User: The target is a GIY-YIG catalytic domain-containing protein from Sphingomonadaceae, possibly just one domain of it.

Its sequence is: MDPSFAALVDNLPASLEKLLACLAHSGGLALATSVPARAVYLFSEGDDYLYVGRTNRLRQRYLEHCRGKHNDAPFAFKLSRHETGNLKEKGGRTRLALQDDLDFSDAFQKAKERVKSMAFRWVEVTDANEQCLFEIYATLTLKARFNDFENH

The starting design, a 69-residue minibinder, is: MSPLSKAIDAMRAKGFSKEQILYALYEMGGEELLREGKRYFAADREIFRRFARENGLEEEFRRIMAEVN

Predicted structure:
């Protein structure tokens, strides 16, 4: 195995330990001005690890999750699918159909408020390959329920 | 789609080789994660065998492949 790739993979447990050990950002508060741009991040409620993501624009990405439209807030969109019984595996409607549905739109706004209230953690990860691997490792290890690696 | 299936698709989209994906799966979750990932590489049995040989995982490979019905 190529040594540089193996080193990225071998570092993943230490990165996860760092992610879980860091002090969670309290919901509803503005992020500090010193936050890194390139990171892997985690939303949680208490001990429930719900959503892992990667970004090169951490502050903007956080705001998108909390206040974005349906295309920019995929975590809130997935929460809304769960709350309205629109899970894809249970015959749920398409994203395009749901974004025009008034009852779903109400659930989506409430879901964004819920995301704003969650604990938020991150670890700086500047290497793009490492970001991909760490997002996957954290998602699988924490069993983050709402992750979706597909484009929205 | 399962979380594992999505993870494999993300690694493929990133351009990781099949051997890199197998290495990552084994290091992330050992034999159990390789077993769950097997169905995504079923047509690539020779890649699995070569990976196992190069990483000293021949016994794990035999166990995983013996569980196919």

Where does the binder sit?

Model: Its first two helices and their connecting loop cover a hydrophobic patch on the target's helices, including F5, V9, L133 and I136, and reach a target loop carrying D148, F149 and E150. All structures and binding outcomes here are computed, not measured.

User: Would you expect P to L at binder position 3 to help it engage the target?

Model: Yes, it is predicted to help. In the first helix, proline only grazes target L140 and F149, whereas leucine rests against both and D148, probably burying more nonpolar surface. Binder K6 also gains a salt bridge to target E150. This design becomes the template, the basis for further edits.

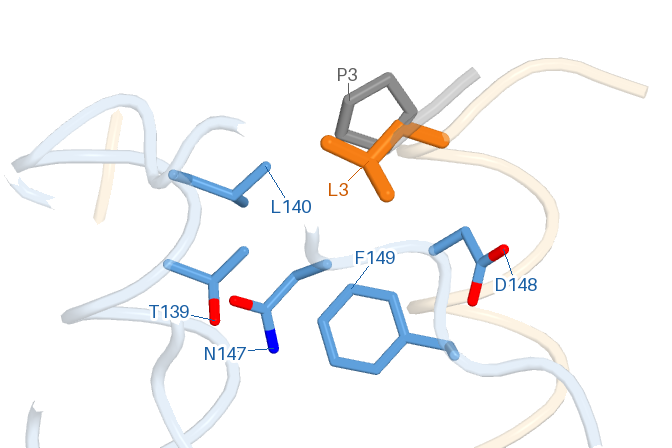
P to L at position 3, with the old side chain gray, the new one orange, and target residues including L140, D148 and F149 blue. Only one of the repeated predictions is pictured each time, with dashes for its possible hydrogen bonds; the text counts only contacts that most of the models share.

User: How is the favourability of binding affected by K to E at position 6, K to R at 14 and Y to R at 23?

Model: It is computed to fall sharply, so the template stays. Position 6 trades its salt bridge for a hydrogen bond to target F149's backbone and a like-charged neighbour, D148. Binder R14 approaches the target's positive R54, and R23 keeps only F5 of tyrosine's target partners. Repulsion and lost packing may both contribute.

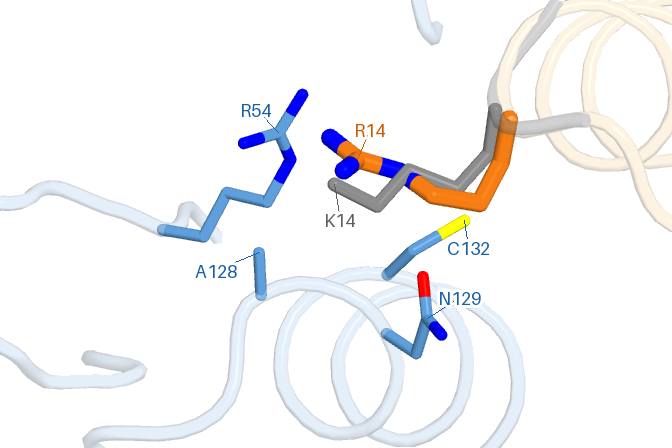
K to R at position 14, with target R54, A128, N129 and C132.

User: Is combining L to R at position 4, F to L at 16 and E to Q at 19 bad news?

Model: Yes, very bad news for predicted binding. In the template, the loop residue F16 lies against target F5, N129, C132 and L133, while L4 and E19 hardly reach the target. Losing the ring is a plausible cause, but the variant has no reliable pose to confirm it.

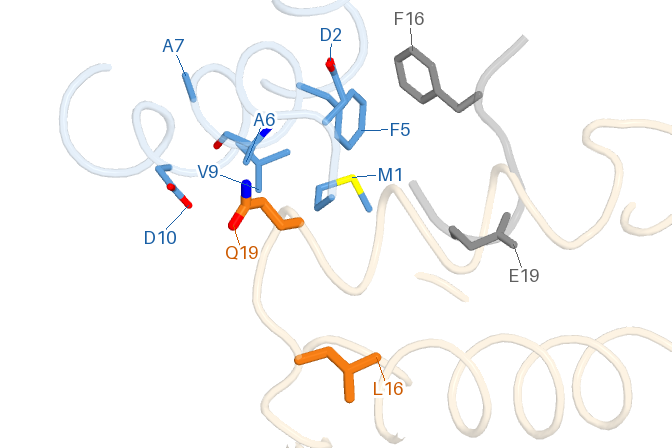
F to L at position 16 and E to Q at 19, overlaid on the template's pose near target M1 and F5.

User: What happens to recognition with A to P at position 7, F to M at 16 and A to P at 24?

Model: Modelled recognition suffers greatly. Binder A7 normally nestles against target I136 and F149, and A24 skims F5, V9 and L133. The new contacts are uncertain, but prolines could disrupt both helices, and the F16 ring is gone again.

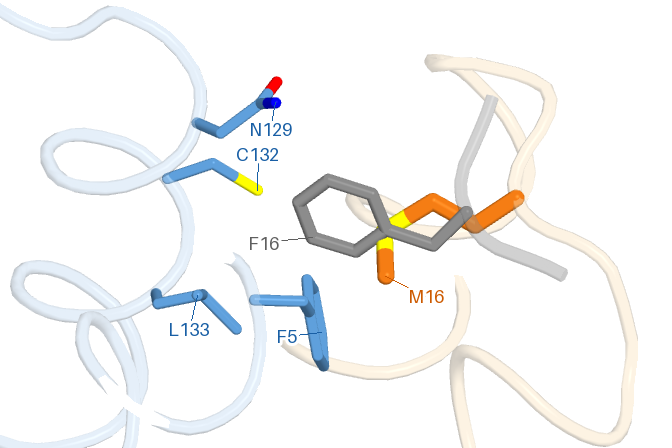
F to M at position 16, overlaid on the template's pose near target F5, N129, C132 and L133.

User: Does L to V at position 3, with M to E at 11 and E to D at 19, do anything to binding?

Model: Yes, it is predicted to weaken it severely, leaving no dependable pose. Binder M11 covers target I136 in the template, so glutamate may put a charge on nonpolar surface. Valine also has less reach than L3.

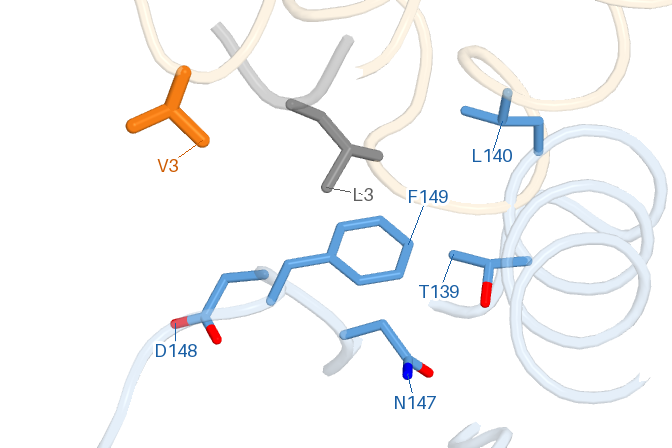
L to V at position 3, overlaid on the template's pose near target L140, D148 and F149.

User: Would A to R at position 10, E to A at 27 and R to E at 49 leave binding unaffected?

Model: No, predicted binding drops. Where alanine brushes target C132, R10 forms a salt bridge with E135 and leans on F149. However, position 27 nearly lets go of target V9, and binder Y23 exchanges contact with F5 for D10. Position 49 has no steady target contact either way. This step cannot separate the three effects.

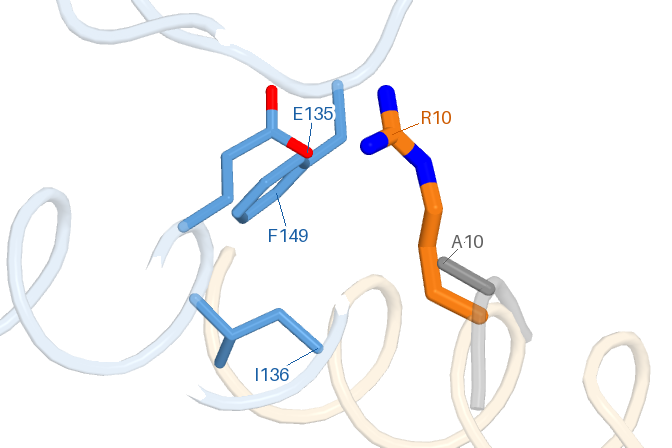
A to R at position 10, with target E135, I136 and F149.

User: Should L to F at position 33 help engagement?

Model: No, modelled engagement seems about the same. From the third helix, the ring makes fuller contact with target L140 than leucine does, but binder M28 loses target L12, perhaps offsetting that. The template keeps L33.

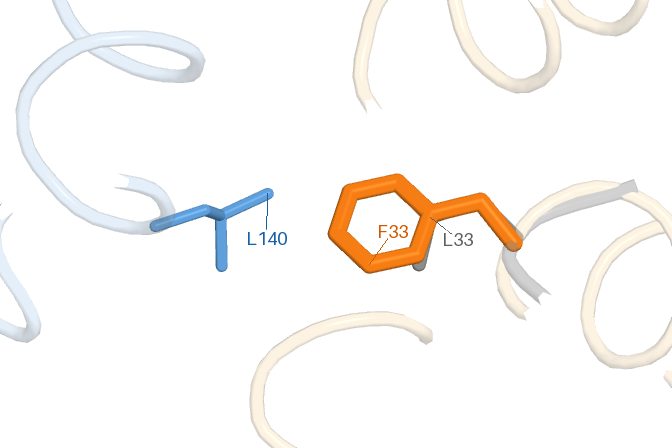
L to F at position 33, with target L140.

User: How does favourability respond to L to E at position 3, Y to K at 23 and E to D at 27?

Model: It goes far down in the prediction, and the binder's placement is unresolved. Charged residues replace L3, beside target L140 and F149, and Y23, over M1, F5, A6 and V9. Those largely nonpolar surfaces probably suit them poorly.

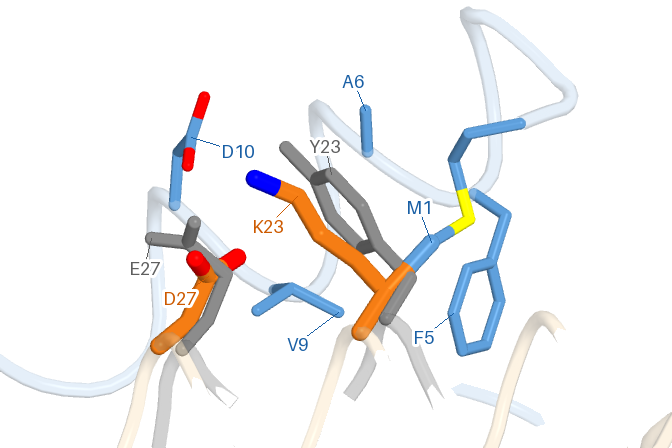
Y to K at position 23 and E to D at 27, with target F5, V9 and D10.

User: Is A to L at position 7, with Q to M at 20 and A to G at 24, bad news?

Model: Yes, expected binding is much worse. Without a trustworthy pose, the reasons are tentative: leucine may crowd target I136 and F149, methionine may alter Q20's fit against target M1 and F5, and glycine may loosen the second helix.

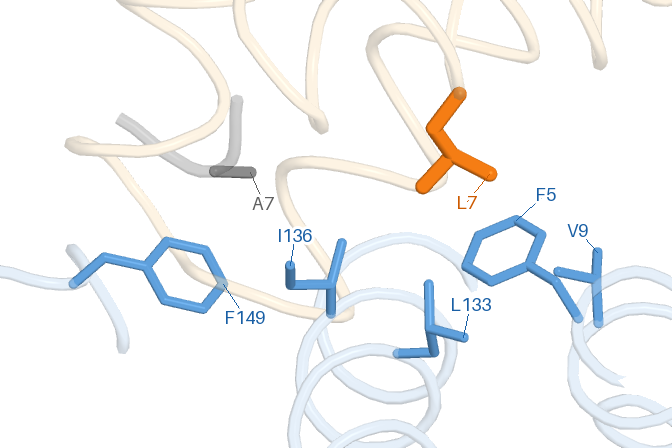
A to L at position 7, overlaid on the template's pose near target L133, I136 and F149.

User: How does Y to N at position 23, alone, affect recognition?

Model: Predicted recognition suffers badly. Tyrosine spans target M1, F5, A6 and V9, while asparagine reaches only M1. Binder Q20 also loses target M1, and K6 loses F149. This isolated edit suggests that the broad aromatic side chain helps seat the second helix.

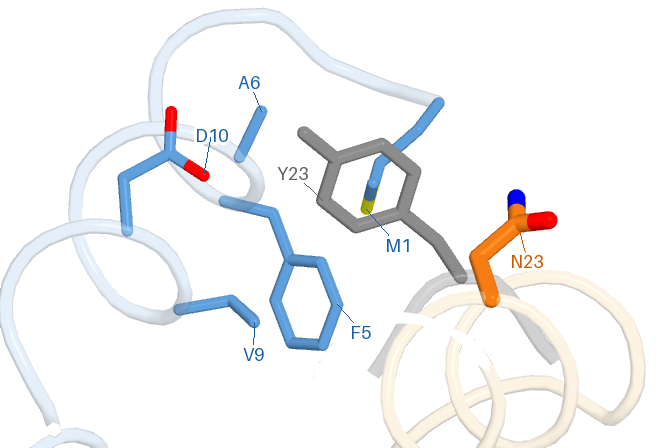
Y to N at position 23, with target M1, F5, A6 and V9.

User: Do K to I at position 6, K to G at 14 and Y to R at 23 change binding at all?

Model: Yes, they greatly weaken computed binding, and no clear pose emerges. They remove the charge that pairs with target E150, the side chain lying along A128, N129 and C132, and the tyrosine ring. Any of these losses could matter.

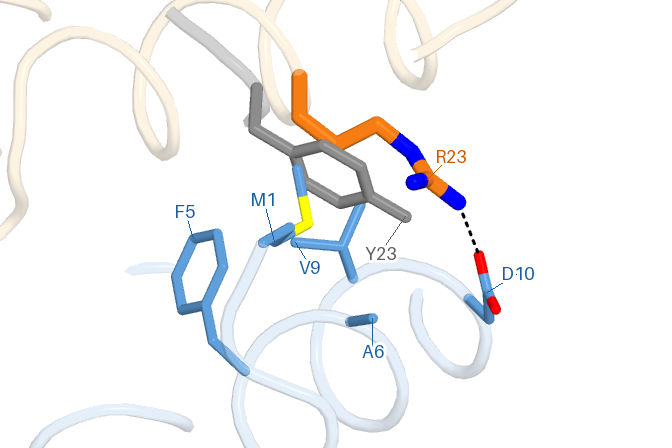
Y to R at position 23, with target M1, F5, V9 and D10.

User: Is it true that L to N at position 3, A to V at 24 and E to L at 27 leave binding unaffected?

Model: No, it is predicted to drop steeply. Binder V24 settles onto target V9, and L27 extends beyond V9 to L12, P13 and Y137. Yet N3 only skims L140, N147 and F149, and binder A7 loses target I136. Extra packing by the second helix apparently cannot make up for losses along the first.

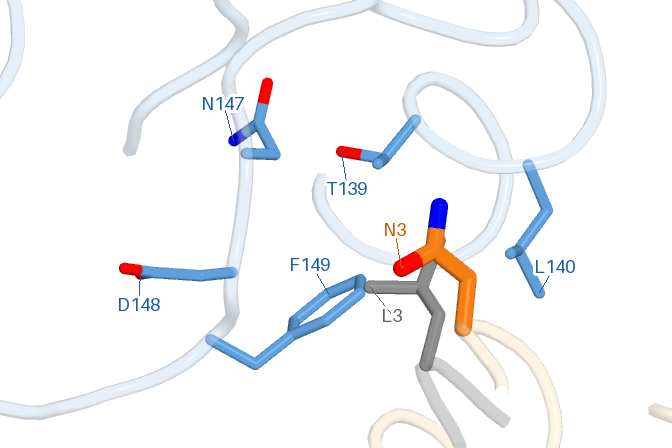
L to N at position 3, with target L140, N147 and F149.

User: Would K to Y at position 6, A to L at 7 and M to V at 11 help engagement?

Model: No, they are expected to hinder it strongly. The new contacts cannot be placed reliably, but tyrosine cannot keep the salt bridge to target E150, and reshaping both A7 and M11 may spoil the fit around target I136.

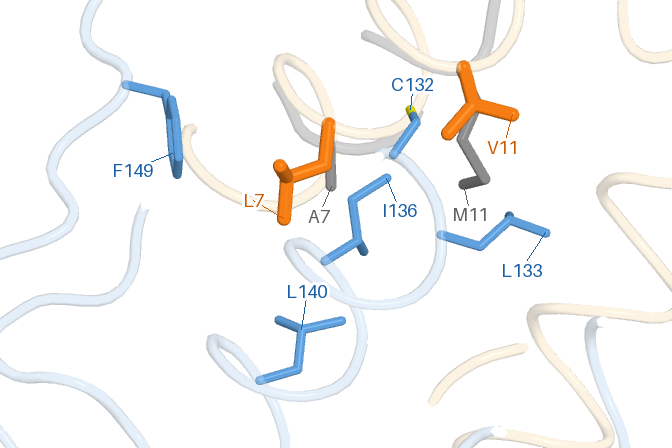
A to L at position 7 and M to V at 11, with target C132, I136 and F149.

User: How is favourability affected by A to R at position 10, K to Q at 14 and I to L at 47?

Model: Predicted favourability goes up, and all three edits enter the template. Unlike alanine, R10 pairs with target E135 and rests on F149, although the positive R54 is close. Q14 keeps lysine's contacts with target N129 and C132 and adds a hydrogen bond to N129. Position 47 makes no steady target contact. The new polar pairings may help, but no edit is isolated, and R10 also appears in an earlier losing combination.

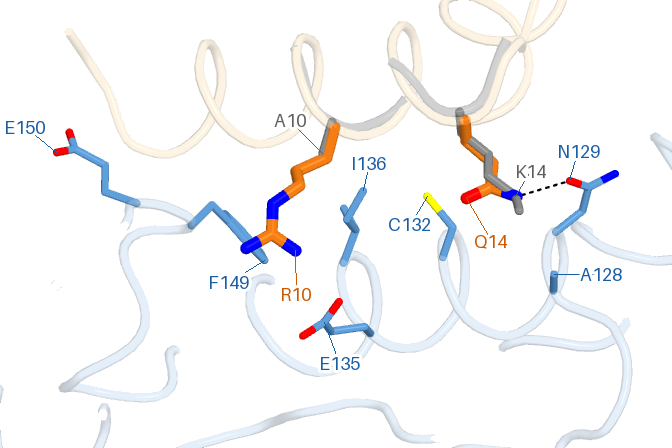
A to R at position 10 and K to Q at 14, with target N129, C132, E135 and F149.

User: Is R to Q at position 10 bad news?

Model: No, it is predicted to be neither good nor bad, so R10 stays. Glutamine gives up both the salt bridge to target E135 and the like charge near R54, while still touching F149 and hydrogen bonding to its backbone. That salt bridge therefore seems dispensable.

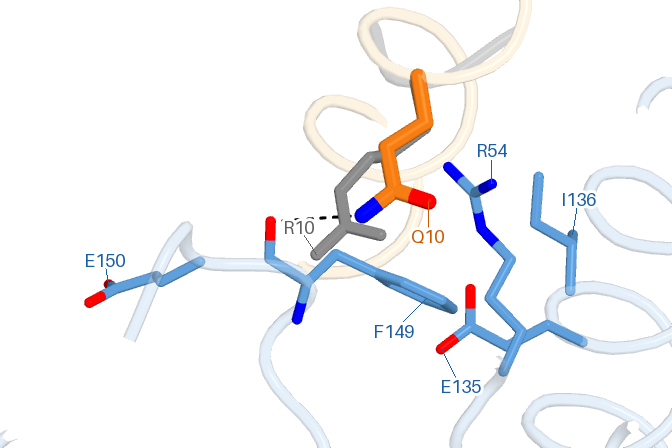
R to Q at position 10, with target R54, E135 and F149.

User: What do L to V at position 3, A to S at 7 and E to L at 19 do to recognition?

Model: Modelled recognition suffers heavily, with no convincing pose. In the template, L3 and A7 both meet target F149, while E19 scarcely reaches M1. A shorter side chain at 3 and a polar one at 7 may undermine that nonpolar packing.

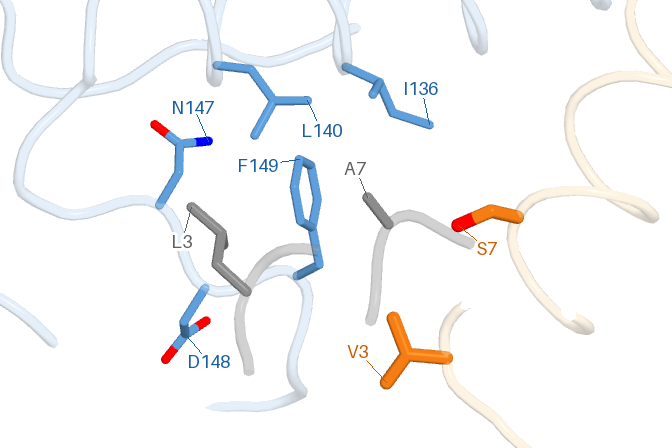
L to V at position 3 and A to S at 7, overlaid on the template's pose near target I136, L140 and F149.

User: Which design is best overall?

Model: The template carrying L3, R10, Q14 and L47, which has a confidently modelled interface and far better predicted binding than the start.

Its sequence is: MSLLSKAIDRMRAQGFSKEQILYALYEMGGEELLREGKRYFAADRELFRRFARENGLEEEFRRIMAEVN

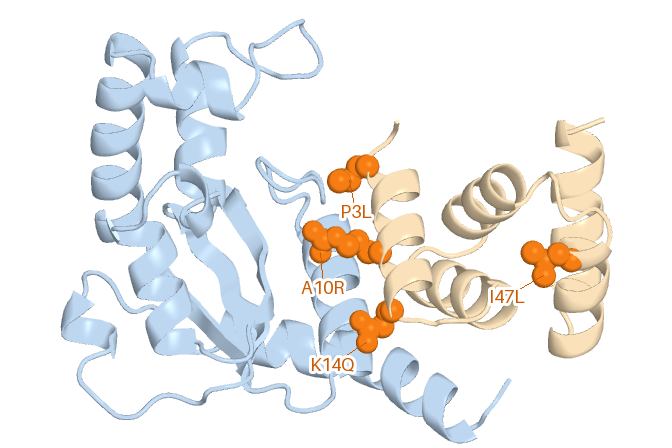
The final complex, with the target pale blue, the binder pale orange and side chains that differ from the start as orange spheres.

User: What does this target want from a binder?

Model: The predictions favour a closely fitted nonpolar core with a polar rim. Single edits support leucine at binder position 3, against target L140 and F149, and tyrosine at 23, across F5 and V9. Combined edits suggest, less firmly, keeping a small A7 and a nonpolar M11 at target I136, and an aromatic F16 against F5 and L133. Binder M28 also lines this core but is untested.

At the rim, the favoured design pairs K6 with target E150 and Q14 with N129, while position 10 accepts arginine or glutamine beside F149. The predictions argue against shrinking Y23 and, more tentatively, against charges in the core, bulk at position 7, and proline or glycine in the contacting helices.